# Nanobody mutants against a SnoaL-like protein

The target was a SnoaL-like domain-containing protein from Paenibacillaceae.

Target sequence: MMSREMKDMIDSYVQAYNTFDIEGMMSFLHDDITFRNIAGGEITTQTQGIQQFRELAQQSAAMFAVRCQTITGYNMSDNCIEVGITYTGTFAVDLPNGYKSGERLELTGTSKFKIADDKIILIEDYS

Starting nanobody and first reference, numbered sequentially along the chain: EVQLVESGGGVVQPGGSLRLSCVASRISRSLIAVAWYRQTPGNQRDWLATILVTGFSNYADSVKGRFTVSRDNAKNTVYLQMNSLRPEDTALYYCRDALGKYWGQGTLVTVSS

Co-folded model of the target and the binder:
């Protein structure tokens, strides 16, 4: 896959994320997708296969009224793209943990994507 | 800074059960996500399970069906219920704020016949 095509795919995936378009996100994913969240050098959650990832994506989306990943840079190689990400989000509802509707979350990090069969087969979010 | 304190470890026979607790001190707010890990000497920590503040959880294949994570947000406490324990479950168990970087001292689980 050409570097421009990979960049366009990742940009479209992030736009689906930002617009709460869960099935739009899934449309870019290989059925065997692996997802990992890594914080402080440790896996904090992992899914295998598109059904588990869809469930996690739905739960995560339900927590926010507004969310936005902003790509801050790209580093591309054969079938692999790493992006810098700034994440912002505003909680949708009062959560059991004492977070209130309208409270804001900000994070920075990087995301690694691998492509196989013209689909995203690996996502690793680092923070 | 948030510190999580693990407790509930002990010695148990194969096939037995234990419930570990993970308590956040010095804050009134439940954490967005809490993760459980275990470690044997000479090895990296293995991720076991994560629970979100909403109650949604997911598990590593090695413990799925035997371990259950739950939370009581009123008590700011997360639990790991471990059933059908095996000798290979012997380890030091940790919980951690999934968005944090700090480790507690852990709680030791020994499964021996």
């Amino acid at each position: 896959m050409m570097s421009r095509e990979m960049k366009d795919m990742i940009d479209s995936y992030v736009q689906a994320y930002n617009t709460f378009d869960i099935e739009g996100m899934m449309s870019f994913l290989h059925d065997d997708i692996t997802f990992r969240n890594i914080a402080g050098g440790e896996i904090t959650t992992q899914t295998q296969g598109i059904q588990q990832f869809r469930e996690l994506a739905q739960q995560s989306a339900a927590m926010f009224a507004v969310r936005c990943q902003t790509i801050t840079g790209y580093n591309m190689s054969d079938n692999c793209i790493e992006v810098g990400i700034t994440y912002t989000g505003t909680f949708a509802v009062d959560l059991p943990n004492g977070y209130k509707s309208g409270e804001r979350l900000e994070l920075t990090g990087t995301s690694k994507f691998k492509i196989a069969d013209d689909k995203i087969i690996l996502i690793e979010d680092y923070s | 800074e948030v510190q999580l304190v693990e407790s509930g470890g002990g010695v148990v026979q194969p096939g037995g059960s234990l419930r570990l607790s993970c308590v956040a001190s010095r804050i009134s707010r439940s954490l967005i996500a809490v993760a459980w890990y275990r470690q044997t000497p000479g090895n990296q920590r293995d991720w076991l399970a994560t629970i979100l503040v909403t109650g949604f959880s997911n598990y590593a294949d090695s413990v799925k069906g035997r371990f259950t994570v739950s939370r009581d947000n009123a008590k700011n406490t997360v639990y790991l219920q471990m059933n059908s324990l095996r000798p290979e479950d012997t380890a030091l168990y940790y919980c951690r704020d999934a968005l944090g970087k700090y480790w507690g001292q852990g709680t030791l689980v020994t499964v021996s016949s």

All structures and binding effects described here were predicted by computation rather than measured in a laboratory.

## Mutant 1

Combining p.Arg29Leu and p.Ile32Thr in CDR1 with p.Arg96Gln in CDR3 was predicted to impair binding severely. No reliable pose emerged. In the reference, Arg29 lay against target Tyr99 and formed a salt bridge with Glu103, while Ile32 packed against target Phe91 and Tyr99. Arg96 hydrogen-bonded to the target's Ala39 backbone and touched Glu42. Removing positive charge near these glutamates may have been costly.

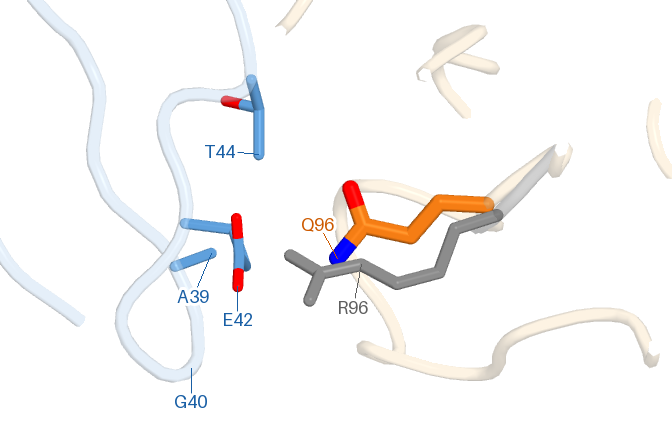
Mutation p.Arg96Gln, overlaid on the reference pose, with the old side chain gray, the new one orange, and target Ala39, Gly40, Glu42 and Thr44 blue. These views use one predicted model apiece and draw its polar contacts as dashes; only those that persist from model to model count as bonds in the text.

## Mutant 2

With p.Val53Leu and p.Phe56Tyr in CDR2, plus p.Arg96Phe, the modelled interface deteriorated sharply. Val53 had contacted target Met63 and Asn97, and Phe56 had rested on the helix bearing target Glu55, Leu56 and Gln59. The CDR2 mutations were conservative, whereas Phe96 lacked arginine's charge and side-chain hydrogen-bond donors. Without a dependable pose, their effects could not be separated.

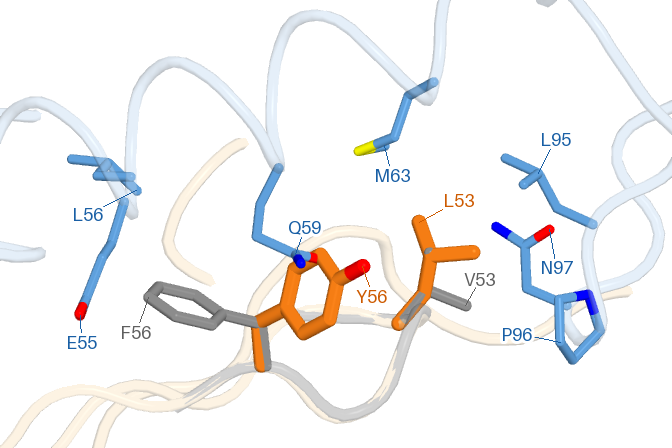
Mutations p.Phe56Tyr and p.Val53Leu, overlaid on the reference pose, near target Leu56, Gln59 and Met63.

## Mutant 3

The mutations p.Arg29Lys, p.Ile32Leu and p.Thr50Glu were expected to reduce affinity greatly. The mutant's placement was uncertain. Thr50 in CDR2 had hydrogen-bonded to the backbone of target Thr44 and touched Thr45. A longer, charged glutamate may have fitted poorly against that strand, whereas the other mutations preserved charge or hydrophobicity.

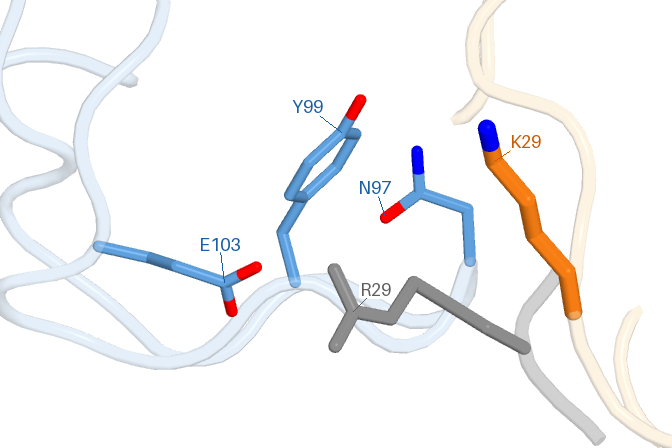
Mutation p.Arg29Lys beside target Asn97, Tyr99 and Glu103.

## Mutant 4

Together, p.Ser30His in CDR1, p.Leu52Tyr in CDR2 and p.Arg96Tyr were predicted to be harmful. Ser30 had only grazed target Pro96, Asn97 and Tyr99, and Leu52 had brushed target Gln59. Larger rings might have extended these contacts, but no convincing complex formed, and the arginine that bonded to target Ala39 was gone.

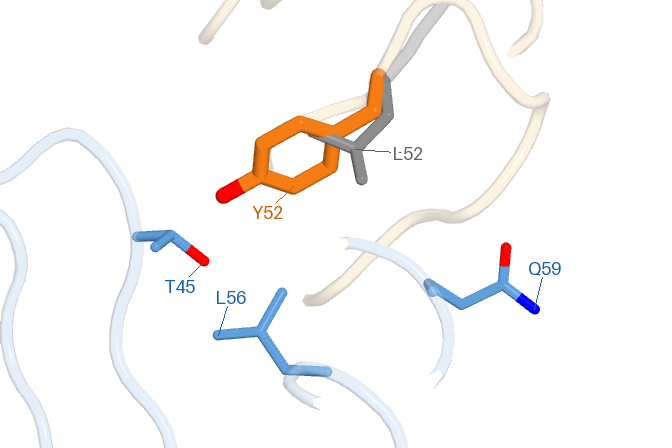
Mutation p.Leu52Tyr, overlaid on the reference pose, near target Thr45, Leu56 and Gln59.

## Mutant 5

The modelled interface deteriorated with p.Val53Ala, p.Phe56Leu and p.Arg96Glu. The pose was unresolved, but the smaller CDR2 side chains offered less surface to target Met63 and Leu56. Charge reversal at binder position 96 could also have repelled target Glu42.

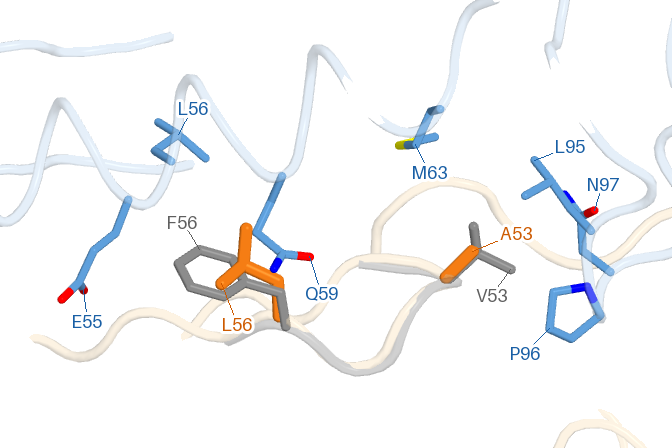
Mutations p.Phe56Leu and p.Val53Ala, overlaid on the reference pose, near target Leu56, Gln59 and Met63.

## Mutant 6

Introducing p.Arg29Leu, p.Thr54Arg and p.Phe56Leu was predicted to impair binding substantially. Thr54 in CDR2 had packed against target Met63, a nonpolar partner that may suit a long, charged arginine poorly. The mutant also lacked the charge facing target Glu103 and the ring facing the helix, and it gave no trustworthy pose.

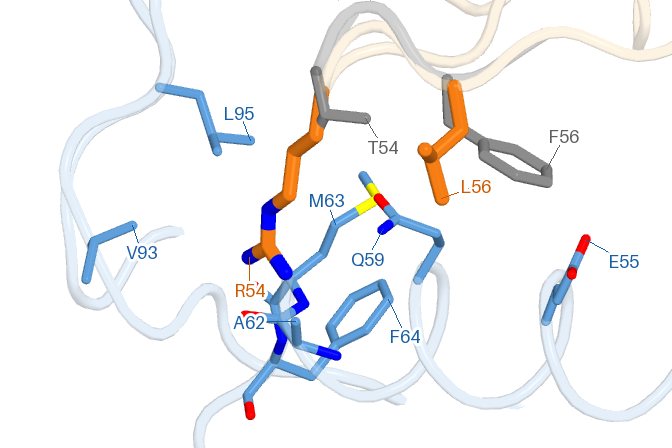
Mutations p.Phe56Leu and p.Thr54Arg, overlaid on the reference pose, near target Glu55, Gln59 and Met63.

## Mutant 7

The combination of p.Arg29Ser, p.Phe56Asn and p.Ala98Thr was expected to reduce affinity. Ser29 merely skimmed target Asn97, abandoning Tyr99 and Glu103. Asn56 retained target Gln59 but lost Glu55 and Leu56, while Thr98 in CDR3 touched target Thr44 as alanine had.

Binder Val53 gained contact with target Pro96. However, Tyr37 stopped packing on target Ile43, and Trp47 and Asn58 lost their hydrogen bonds to the target backbone at Thr44 and Gln46, respectively. The smaller side chains at 29 and 56 may thus have loosened the wider interface.

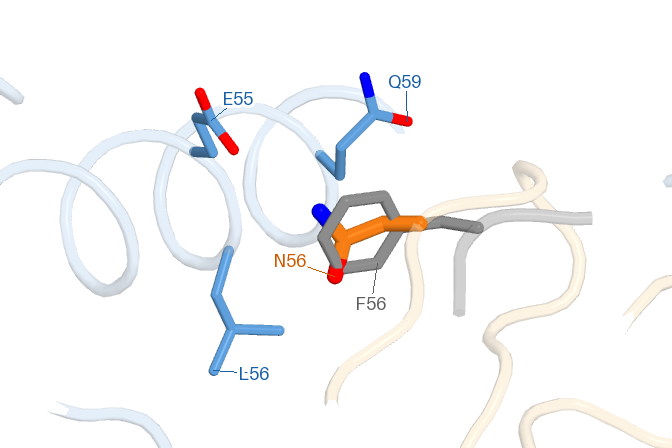
Mutation p.Phe56Asn beside target Glu55, Leu56 and Gln59.

## Mutant 8

With p.Ser30Asp, p.Leu52Phe and p.Arg96Phe, the mutant was predicted to bind far more weakly. It could not be positioned reliably. The light contacts of Ser30 with the target's Pro96 loop and of Leu52 with target Gln59 explained little. Adding an acid and removing Arg96 may have disfavored a site containing several glutamates.

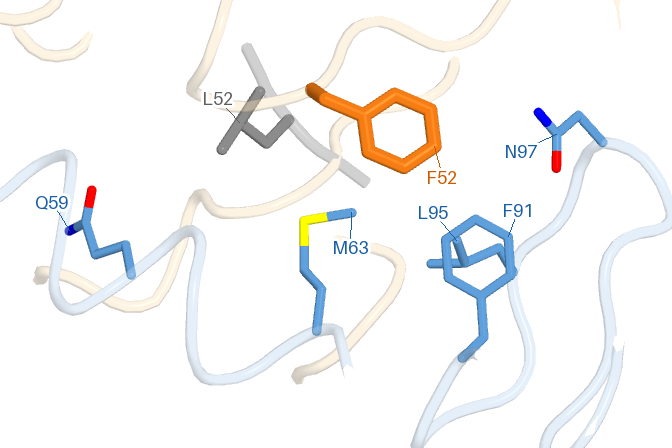
Mutation p.Leu52Phe near target Gln59, Met63 and Phe91.

## Mutant 9

The set p.Arg29Glu, p.Ile32Val and p.Thr54Ser was predicted to be very harmful. No credible pose was obtained. Glu29 placed a like charge where arginine had paired with target Glu103. Val32 and Ser54 each had one carbon fewer, possibly thinning the packing against target Phe91 and Met63, respectively.

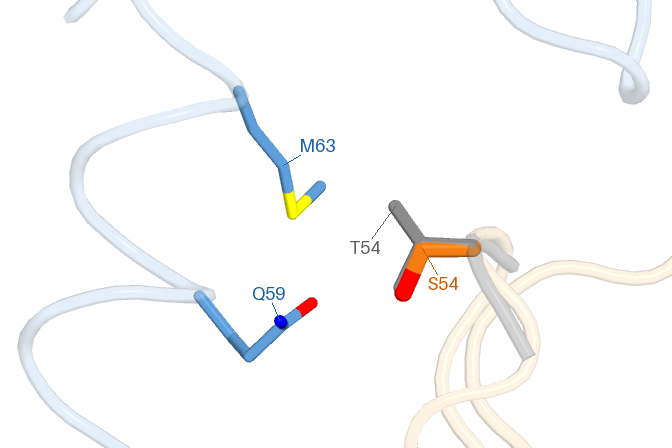
Mutation p.Thr54Ser, overlaid on the reference pose, beside target Gln59 and Met63.

## Mutant 10

After p.Ile32Phe, p.Val53Pro and p.Phe56Gly, the modelled interface deteriorated markedly. The binding geometry was uncertain. Glycine left no side chain to cover the target helix, proline may have distorted CDR2 near target Met63, and phenylalanine may have crowded target Phe91 and Tyr99.

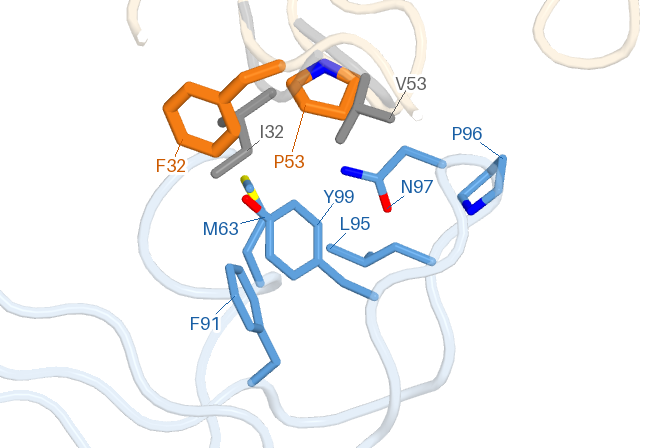
Mutations p.Ile32Phe and p.Val53Pro, overlaid on the reference pose, near target Met63, Phe91 and Tyr99.

## Mutant 11

Pairing p.Arg29Thr and p.Phe56Ser with p.Ala98Thr was expected to reduce affinity considerably. As in mutant 7, small polar residues replaced the side chains that had covered target Tyr99 and Leu56, a plausible cause of the decline. This time no firm pose remained in which to examine Thr98 against target Thr44.

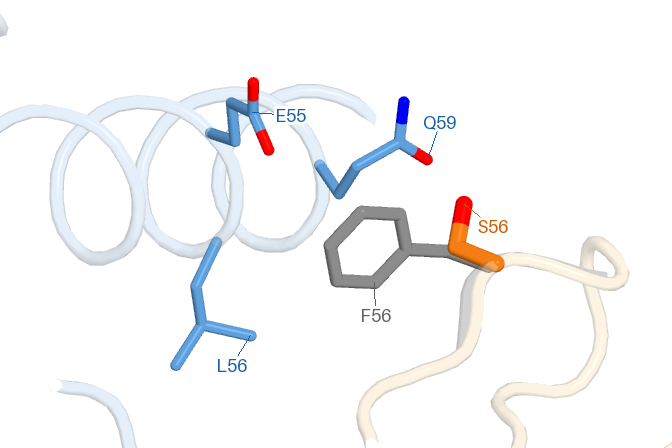
Mutation p.Phe56Ser, overlaid on the reference pose, beside target Glu55, Leu56 and Gln59.

## Mutant 12

The mutations p.Ser30Gln, p.Thr54Ser and p.Arg96Leu were predicted to impair binding heavily. Leucine's side chain could not reproduce a hydrogen bond to target Ala39, and serine lacked threonine's methyl group near target Met63. Lacking a reliable pose, the mutant revealed nothing about Gln30's contacts.

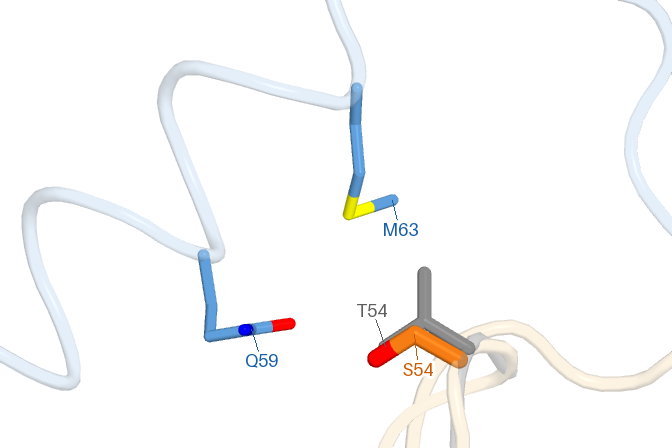
Mutation p.Thr54Ser, overlaid on the reference pose, near target Gln59 and Met63.

## Mutant 13

With p.Ser30Pro and p.Phe56Trp, the modelled interface improved greatly. Pro30 packed against target Asn97, which serine had only grazed. Trp56 kept the contacts with target Glu55, Leu56 and Gln59 and also reached Thr45 and Thr47, so its larger ring system spanned helix and strand.

Binder Asn58 gained a hydrogen bond to target Gln52, although Thr50, Thr54 and Arg96 stopped packing against target Thr45, Met63 and Glu42, respectively. Broader coverage by tryptophan and a stiffer CDR1 may both have contributed, but neither mutation was tested alone. This mutant became the reference.

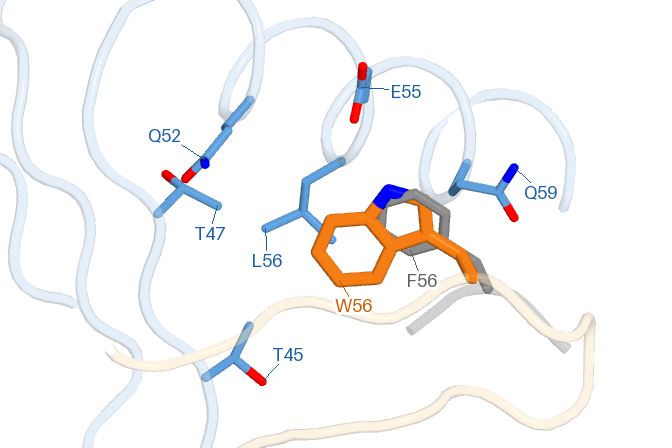
Mutation p.Phe56Trp among target Thr45, Thr47, Glu55, Leu56 and Gln59.

## Mutant 14

Adding p.Leu52Asn and p.Arg96Pro was predicted to be highly harmful. Leu52 had lightly touched target Leu56, Gln59 and Met63, a largely nonpolar patch probably less suited to asparagine. Proline could not donate the hydrogen bond to target Ala39 and may have disturbed the base of CDR3. No dependable pose resulted, and the reference was retained.

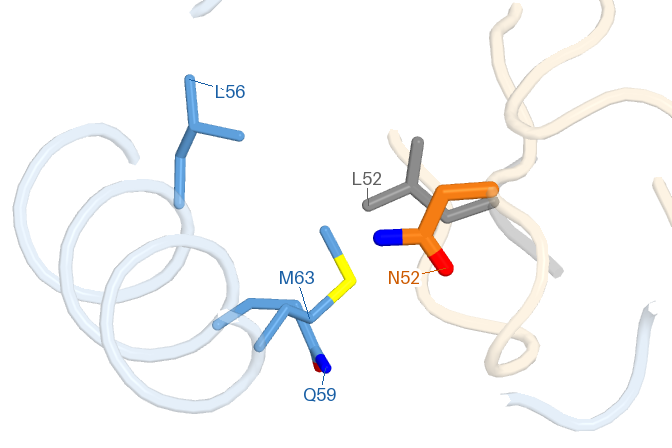
Mutation p.Leu52Asn beside target Leu56, Gln59 and Met63.

## Mutant 15

Combining p.Pro30Leu and p.Ala33Ile in CDR1 with p.Leu99Ile in CDR3 was expected to enhance affinity. Leu30 packed against target Tyr99, whereas proline had met Asn97. Binder positions 33 and 99 had previously made no stable contact; Ile33 now brushed target Thr44 and Thr45, and Ile99 brushed target Phe91 and Leu105.

Elsewhere, Ile32 packed against target Phe91, Thr50 against target Thr44, and framework Arg45 formed a salt bridge with target Glu42. Binder Trp47 lost its packing on target Thr44 and Thr45. The new aliphatic side chains may jointly have settled the loops against the hydrophobic surface. All three mutations entered the reference.

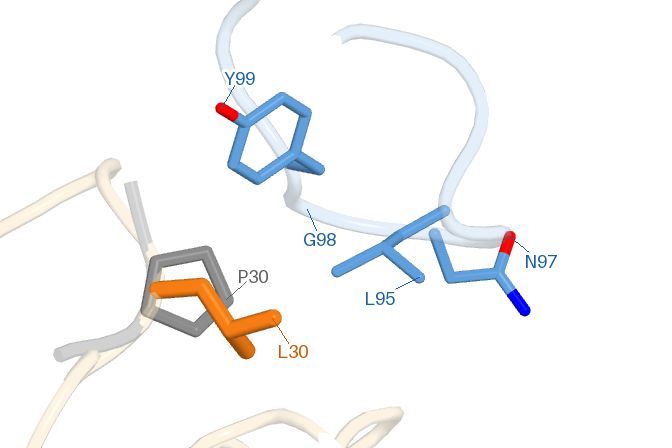
Mutation p.Pro30Leu, with the previous binder overlaid on the new pose, near target Leu95, Asn97 and Tyr99.

## Mutant 16

The mutations p.Arg29Lys, p.Leu30Pro and p.Gly100Arg were predicted to improve binding. Arg29 had by now only a marginal contact with target Glu103, and Lys29 made no persistent contact. Instead, Arg100 in CDR3 formed a salt bridge with that glutamate, where glycine had touched nothing. The restored Pro30 packed against target Leu95 as well as Tyr99.

Binder Ile33, Val53 and Asn73 gained packing against target Met63, Val93 and Pro96, respectively. CDR3 appeared to have taken over the charge pairing once supplied by CDR1, which may explain why Lys29 was tolerated. This mutant replaced the reference.

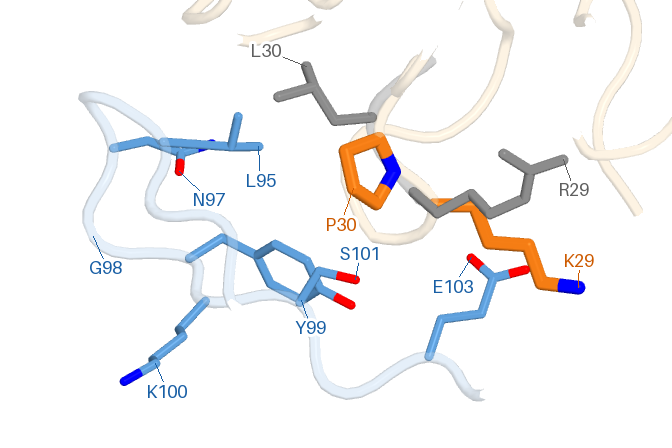
Mutations p.Leu30Pro and p.Arg29Lys near target Leu95, Tyr99 and Glu103.

## Mutant 17

With p.Trp56Tyr, p.Ile99Leu and p.Arg100Gly, the modelled interface deteriorated steeply. Tyr56 still touched target Glu55, Leu56 and Gln59, but lacked tryptophan's reach to Thr45 and Thr47 and its hydrogen bond to Glu55. Leu99 packed against target Leu105 rather than Phe91, and Gly100 forfeited the salt bridge to target Glu103.

Binder Pro30 also lost target Leu95, and Ile33 and Val53 lost target Met63. New packing of Lys29 and Ile32 on target Tyr99, and of Trp47 on target Thr44, apparently did not compensate. The mutations were not kept.

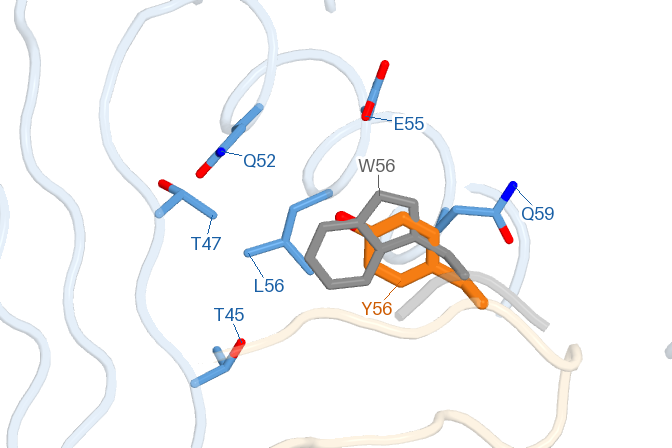
Mutation p.Trp56Tyr among target Thr45, Thr47, Glu55, Leu56 and Gln59.

## The final design and the target's preferences

Mutant 16 was the best design, with a confidently modelled interface and much better predicted binding than the starting nanobody. It carried p.Arg29Lys, p.Ser30Pro, p.Ala33Ile, p.Phe56Trp, p.Leu99Ile and p.Gly100Arg.

Final sequence: EVQLVESGGGVVQPGGSLRLSCVASRISKPLIIVAWYRQTPGNQRDWLATILVTGWSNYADSVKGRFTVSRDNAKNTVYLQMNSLRPEDTALYYCRDAIRKYWGQGTLVTVSS

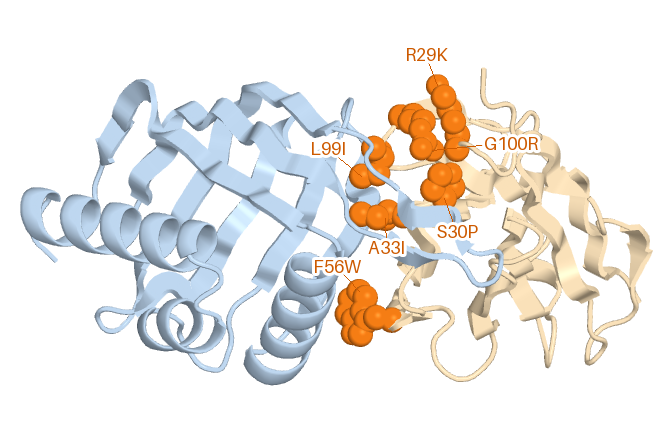
The final complex, with the target pale blue, the binder pale orange and the side chains that differ from the start as orange spheres.

The predictions favored tryptophan at binder position 56, large enough to bridge the target's Glu55–Gln59 helix and Thr45–Thr47 strand while donating a hydrogen bond. They also favored nonpolar side chains over the target's hydrophobic patch: Pro30 on Leu95 and Tyr99, Ile32 and Ile99 on Phe91, and Ile33, Leu52 and Val53 around Met63.

Polar contacts completed the modelled interface. Binder Tyr37, Thr50, Asn58 and Arg96 hydrogen-bonded to the target backbone at Ile43, Thr44, Gln46 and Ala39, respectively, with Trp47 packed alongside. Binder Arg45 and Arg100 supplied positive charge to target Glu42 and Glu103.

Because mutations were always combined, individual effects remained inferences. On that basis, the predictions argued against replacing Arg96 or Ile32, introducing acidic residues at this interface, leaving target Glu103 without a positive partner, or placing a smaller side chain at binder position 56.